Nanobody edits against an archaeal thioredoxin-like protein

The target was a thioredoxin-like fold domain-containing protein from Archaea, possibly a single domain of it.

Target sequence: MHNAKISSHRLPHVPHRLELFISNCPLCRKTRAMIELGKCAGCSFTIHDLSKNFYAVEELVKKYQIRSVPTLIIDGKIKIEGVPTFTFICDENLYRILEEKYAFNP

Starting nanobody: QVQLVESGGGLVRTGGSLRLSCAASGSNSRIFGAKWYRQAPGLQREWIATIDSEDYVRYASSVEGRFTGSRENEETVYLYLNNLEPEDTAVYYCEVTIRGTYESYWGQGTQVTVSS

Predicted starting complex, target first:
């Protein structure tokens, strides 16, 4: 029986702020599930449900120029419209790729 | 309409191993992804592992290297608990998300007790 070794996972995890804009739609439920499964433990995840609390989210919808649901905003600077076509995982390389591909200026 | 059956808990000595099982049944019981949690008396529920829709598995630092999650098939996931310590004593829960509806379901919990 081998002794347990110190994990080789020493990479720092940057906490990310995730905001998902949704309504009552099946694609929104799928997208929420994908993010819940893939996000890091230290990330915040906020749901903005336009069907239940529209007045409360209206200013954010304007700020981020939300044109459709589901739409995911990461760190206020990455915007992903629709169901992600990639595997959402807790990996800083993913976030670098997403910033390169989906960056936006609010 | 989806039922979860958790099993595999029990009493084990320090250094021992257990395999926890979480099986979904009912119509349309295909697992999209699953999470494992545990809760010791008087403590907050702790996330310990996630098996995503692509079978990548992530672990909390407290269990990484000792616990292994896997998907057996579309209806069943496992959590292998190795090198158990008394501080691993807790009720272990699975939460599964069902493909299609993407609704989540919780198991009833299974007790793991590690004696010194």
């Amino acid at each position: 029986m081998h002794n347990a070794k110190i994990s080789s996972h020493r990479l720092p995890h940057v906490p990310h702020r995730l905001e998902l804009f949704i309504s009552n739609c099946p694609l929104c439920r799928k997208t929420r599930a994908m993010i819940e499964l893939g996000k890091c433990a230290g990330c915040s995840f906020t749901i903005h449900d336009l069907s239940k609390n529209f007045y409360a989210v209206e200013e954010l919808v304007k700020k981020y120029q939300i044109r459709s649901v589901p739409t995911l905003i990461i760190d206020g600077k990455i915007k992903i419209e629709g169901v992600p076509t990639f595997t959402f995982i807790c990996d800083e390389n993913l976030y670098r790729i997403l910033e390169e591909k989906y960056a936006f200026n609010p | 309409q989806v039922q979860l059956v958790e099993s595999g808990g029990g009493l084990v000595r320090t250094g021992g191993s257990l395999r926890l099982s979480c099986a979904a049944s009912g119509s349309n019981s295909r697992i999209f992804g699953a999470k494992w949690y545990r809760q010791a008396p008087g403590l907050q529920r702790e996330w310990i592992a996630t098996i995503d829709s692509e079978d990548y598995v992530r672990y909390a630092s407290s269990v990484e290297g000792r616990f292994t999650g896997s998907r057996e098939n579309e209806e069943t996931v496992y959590l292998y608990l190795n090198n158990l310590e008394p501080e691993d004593t807790a009720v272990y829960y699975c939460e599964v998300t069902i493909r299609g509806t993407y609704e989540s379901y919780w198991g009833q919990g299974t007790q793991v007790t590690v004696s010194s």

The target's site comprised a helical face, running from Arg29 to Gly38, and neighbouring loop residues including Thr87 to Cys90. All structures and binding outcomes here were computed, not measured. Numbering is sequential along each chain and follows no antibody scheme.

In the starting binder, Phe32 of CDR1 lay against target Ala33, Met34 and Leu37, while Lys35 formed a salt bridge with target Glu36. CDR2 reached target Leu37 and Thr87, and Tyr102 of CDR3 covered target Arg29, Lys30 and Ala33. Each mutant was made from the working design, the best binder up to that point, and compared with it.

1. Next to the starting design, the F32Y mutant was predicted to bind about equally well. Tyrosine kept this CDR1 position against target Met34 and Leu37 but lost Ala33 as the binder shifted. The retained aromatic ring probably explained the tolerance. The edit was not kept.

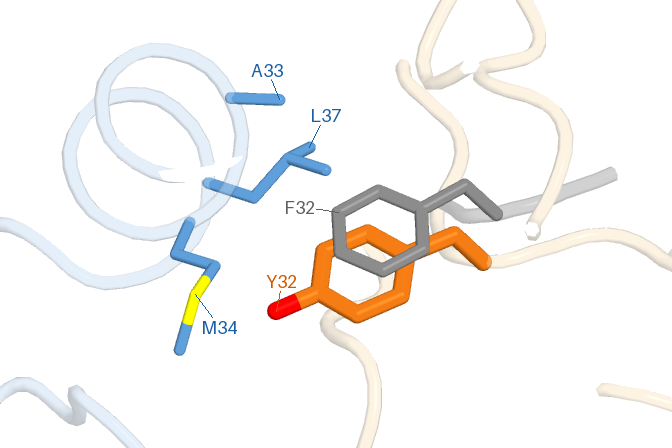
F32Y beside target Ala33, Met34 and Leu37, with the old side chain gray, the new one orange and target residues blue. Here and below, any dashes link polar atoms that lie close in one sampled model; only those that persist from model to model count as bonds in the text.

2. Per the model, F32L with K35Q appeared to compromise binding. The mutant could not be placed reliably. These CDR1 edits removed an aromatic ring from the target helix and the charge that paired with target Glu36, and either could have mattered. Both were dropped.

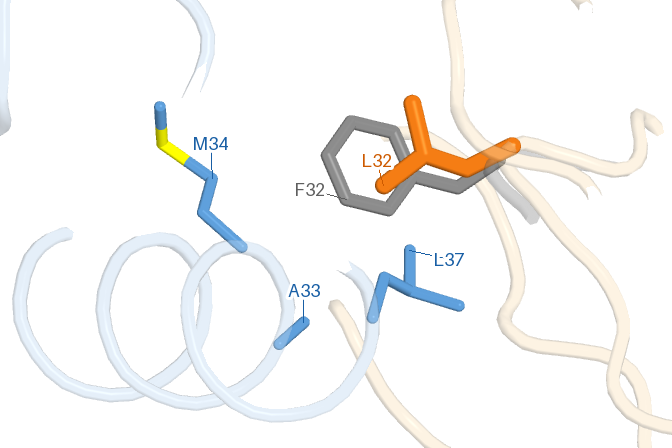
F32L, laid onto the earlier pose, with target Ala33, Met34 and Leu37.

3. Y56T with T97V left predicted affinity about as it was. The binder shifted, and CDR2 position 56 traded target Thr87 for Ile89. Val97 in CDR3 only grazed the target helix, much as threonine had. Neither edit was kept.

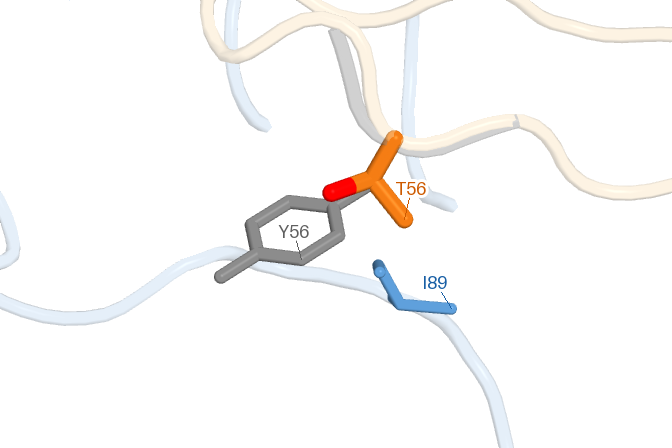
Y56T with target Ile89, the old binder laid onto the new pose.

4. The E54D and R58Q mutant was predicted to bind better than the working design, and replaced it. In CDR2, Arg58 had hydrogen-bonded to the backbone of target Leu37 and Lys39. Gln58 instead lay against target Ile89 and Cys90, bonding to the Cys90 backbone, while the shorter Asp54 only brushed target Thr87. The new hold on the loop may have helped, but neither edit was tested alone.

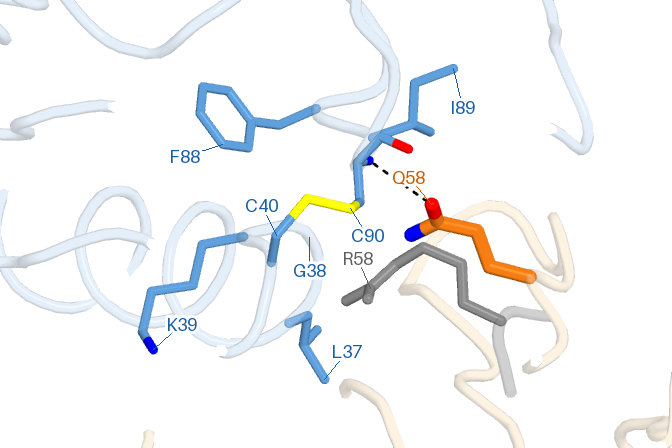
R58Q among target Leu37, Lys39, Ile89 and Cys90.

5. S53T with Y102G appeared to compromise modelled binding severely. No dependable pose emerged. Binder Ser53 had made no steady contact, whereas glycine stripped away the CDR3 ring covering target Arg29, Lys30 and Ala33. That loss was the likelier cause, though unproven, and the pair was discarded.

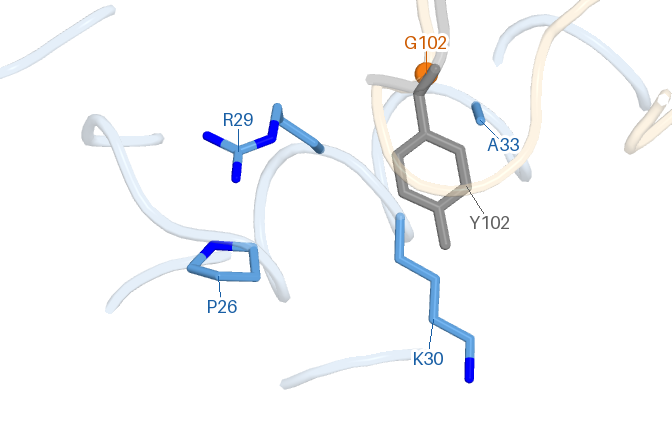
Y102G with target Arg29, Lys30 and Ala33.

6. G33S with T50F greatly weakened predicted affinity. The model found no convincing placement. Binder Gly33 in CDR1 had skimmed target Leu37, and Thr50 in CDR2 had rested on it, so enlarging both may have crowded that leucine. Neither was retained.

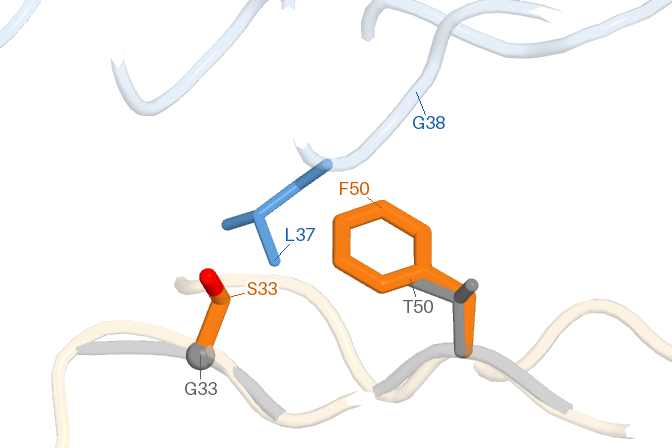
T50F and G33S, laid onto the earlier pose, near target Leu37 and Gly38.

7. Against the working design, the D52L mutant was expected to bind better. The CDR2 aspartate had only grazed target Leu37 and Thr87, whereas leucine settled against Leu37 in a shifted pose. A hydrocarbon side chain probably suited this nonpolar spot better than a charge, which is costly to pull out of water. The mutant became the working design.

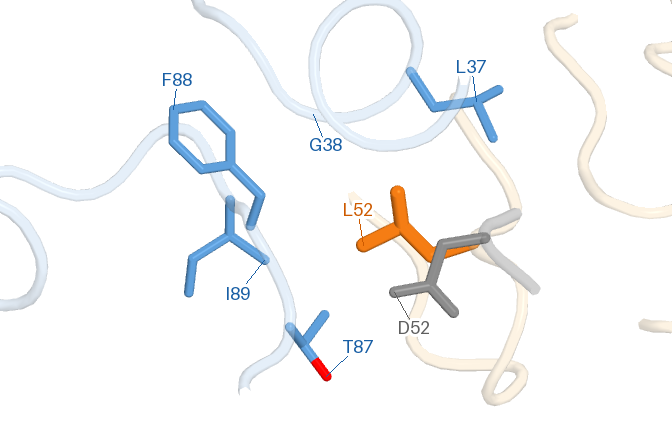
D52L near target Leu37, Thr87 and Ile89.

8. In the prediction, F32L appeared to compromise binding severely. Binder Phe32 had spanned target Lys30, Ala33, Met34 and Leu37, but leucine reached only Leu37. Binder Gln58 also lost its bond to the target Cys90 backbone. Hydrophobicity alone was apparently insufficient without a broad ring, and Phe32 stayed.

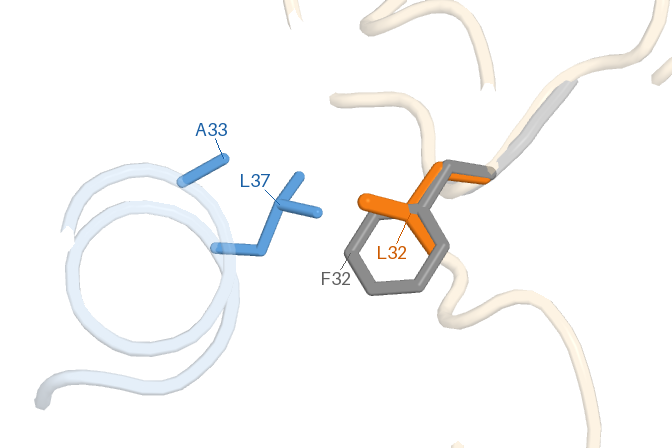
F32L with target Ala33 and Leu37, the old binder laid onto the new pose.

9. F32M with L52F weakened predicted affinity. Binder Met32 retained only target Ala33. Phe52 reached beyond target Leu37 to Gly38, Thr87 and Ile89, yet that wider contact came with no net benefit, perhaps because the helix was less well covered. Both were dropped.

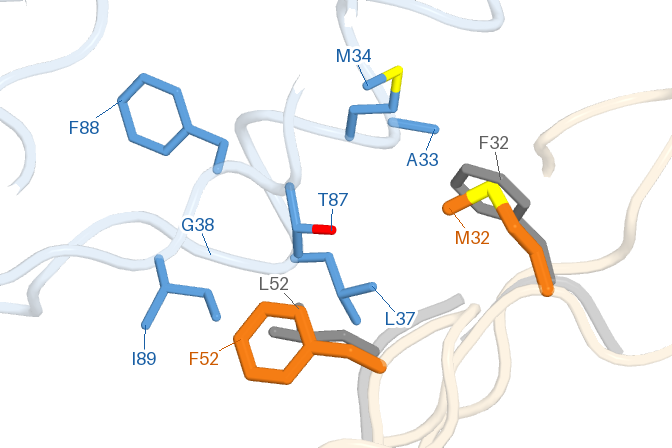
L52F and F32M with target Ala33, Met34, Leu37, Thr87 and Ile89.

10. Next to the working design, the T50M and Y59S mutant was predicted to bind far worse. Its position on the target was uncertain. In CDR2, methionine may have been too bulky where Thr50 had met target Leu37. Tyr59 had no steady target contact but could have supported the binder's fold. Neither edit was kept.

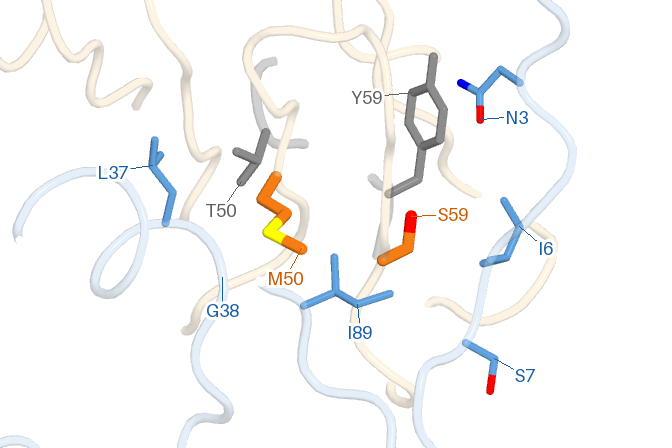
Y59S and T50M with target Ile6, Leu37 and Ile89.

11. Per the model, F32M alone appeared to compromise binding. Methionine met target Ala33, Met34 and Leu37 but missed Lys30. The pose shifted, parting binder Thr50 from target Leu37 and breaking a hydrogen bond between binder Asp54 and target Thr87. A flexible chain seemed a poor substitute for a rigid ring, and the edit was dropped.

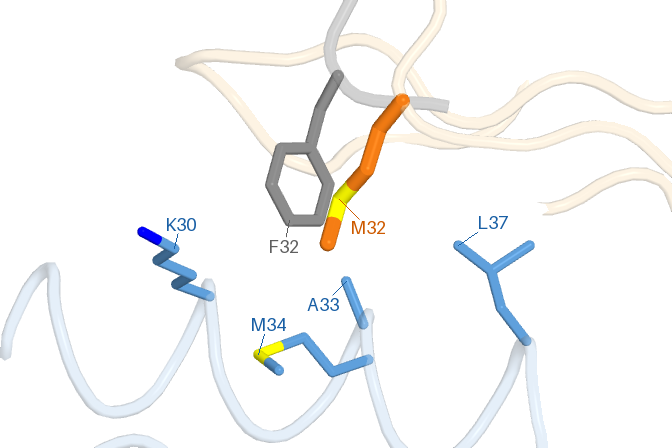
F32M with target Lys30, Ala33, Met34 and Leu37.

12. L52P with Y56H sharply weakened predicted affinity. Proline gave up the contact that binder Leu52 had made with target Leu37, and position 56 moved from target Ile89 to Thr87 as the pose changed. Lost nonpolar contact or a distorted CDR2 could have been responsible. Neither was retained.

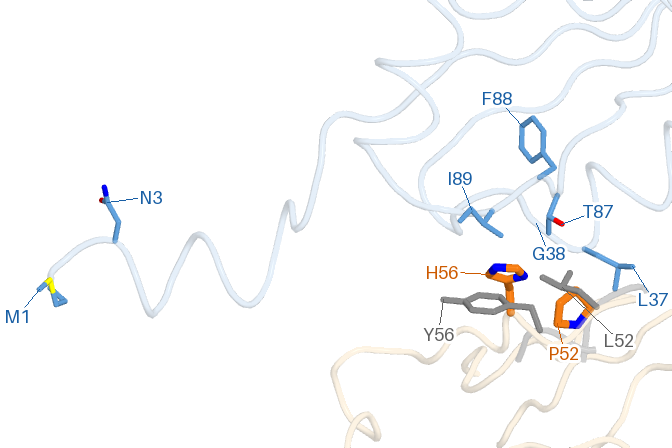
Y56H and L52P near target Leu37, Thr87 and Ile89.

13. The V57P and Y102F mutant was expected to bind far worse than the working design. Binder Phe102 still covered target Arg29, Lys30 and Ala33, and position 57 remained clear of the target, so local contacts did not explain the result. The pose shifted, and binder Asp54 and Gln58 lost their hydrogen bonds to the target loop, possibly because proline bent CDR2. The pair was discarded.

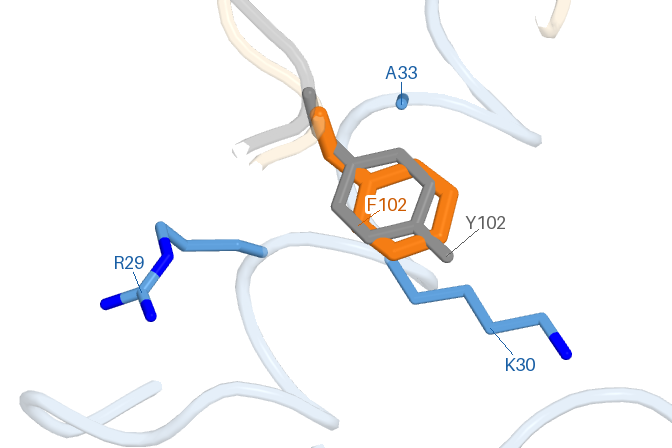
Y102F with target Arg29, Lys30 and Ala33.

14. S53P with Y56R appeared to boost modelled binding. Binder Pro53 met target Leu37, where serine had made no steady contact, and Arg56 lay against target Ile89 as tyrosine had. In the shifted pose, binder Leu52 also reached target Thr87 and Ile89. CDR2 may have fitted more snugly between helix and loop, though the credit could not be divided. Both edits entered the working design.

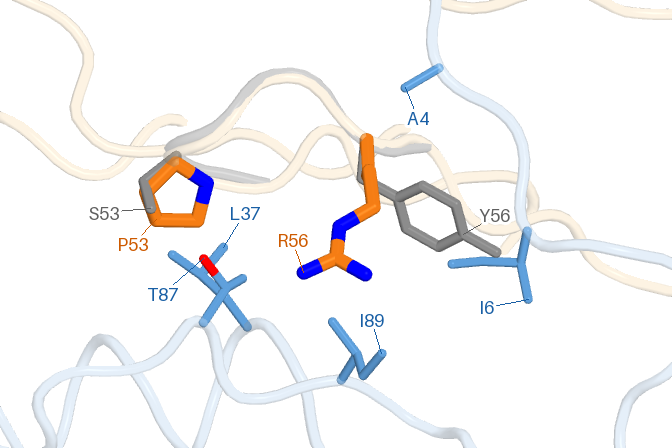
Y56R and S53P with target Leu37, Thr87 and Ile89, the old binder laid onto the new pose.

15. L52D with Q58R greatly weakened predicted affinity. Both restored starting residues. Binder Asp52 lost target Leu37 and Ile89 and hardly reached Thr87, while Arg58 bonded to the backbone of target Leu37 instead of Cys90. This agreed with the earlier gains at these positions, and the working design stood.

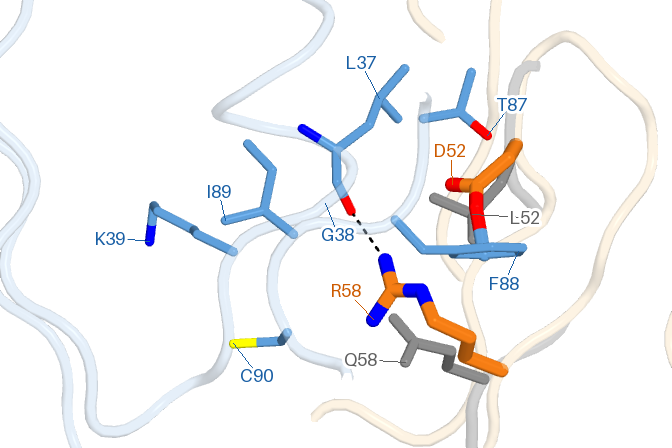
Q58R and L52D with target Leu37, Thr87, Ile89 and Cys90.

16. Next to the working design, the D55N mutant was predicted to bind about equally well. Neither side chain at this CDR2 position touched the target steadily, so the charge probably mattered little. The edit was not kept.

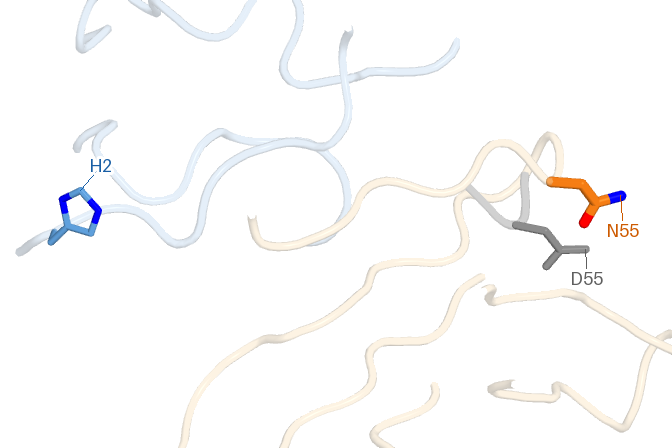
D55N with target His2.

17. In the prediction, K35V with D54L appeared to compromise binding severely. Binder Val35 lost lysine's hydrogen bond to the target Glu36 backbone, and Leu54 lost aspartate's bond to target Thr87. Neither nonpolar side chain could supply such a bond. The pose also shifted, taking binder Pro53 off target Leu37. Both edits were dropped.

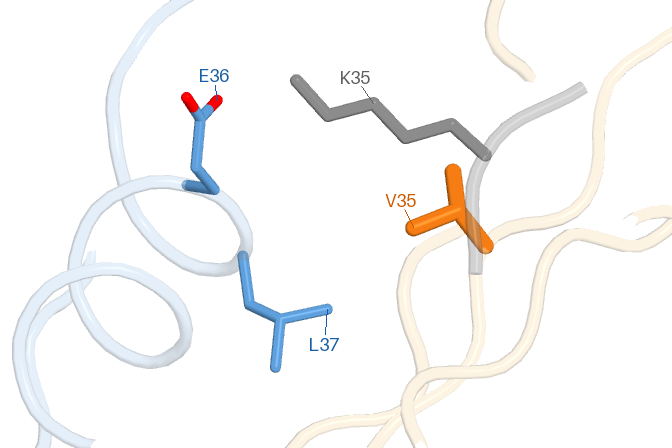
K35V with target Glu36 and Leu37.

The best design overall was mutant 14, carrying D52L, S53P, E54D, Y56R and R58Q, all in CDR2. It was predicted to bind far better than the start, with a confidently modelled interface.

Final nanobody: QVQLVESGGGLVRTGGSLRLSCAASGSNSRIFGAKWYRQAPGLQREWIATILPDDRVQYASSVEGRFTGSRENEETVYLYLNNLEPEDTAVYYCEVTIRGTYESYWGQGTQVTVSS

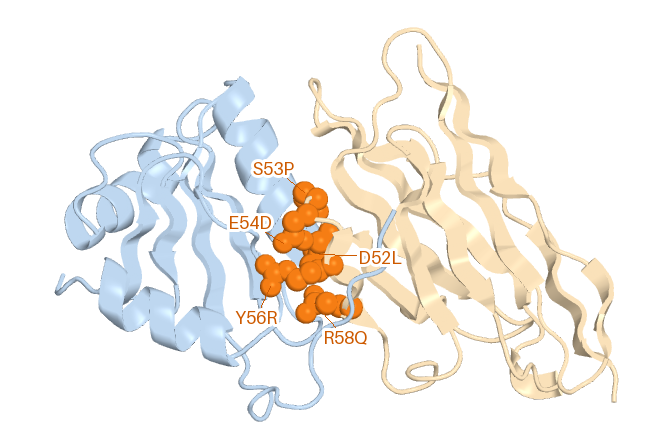
The final complex, with the target pale blue, the binder pale orange and side chains that differ from the start as orange spheres.

The predictions favored a binder that surrounded target Leu37 while gripping the adjacent loop. The clearest preferences, from single edits, were an aromatic ring at binder position 32, over target Ala33, Met34 and Leu37, and leucine rather than aspartate at 52, between target Leu37 and Ile89.

Paired edits gave weaker support for the rest. On the target helix, they favored binder Tyr102 over Arg29 to Ala33, Lys35 bonding to Glu36, and compact Thr50 and Pro53 beside Leu37. On the target loop, they favored binder Asp54 bonding to Thr87, Gln58 bonding to Cys90, and a long side chain such as Arg56 along Ile89.

The models argued against leucine or methionine at binder position 32 and, less certainly, against bulk at 33 and 50, proline at 52 or 57, glycine at 102, and nonpolar replacements for the hydrogen-bonding residues at 35 and 54.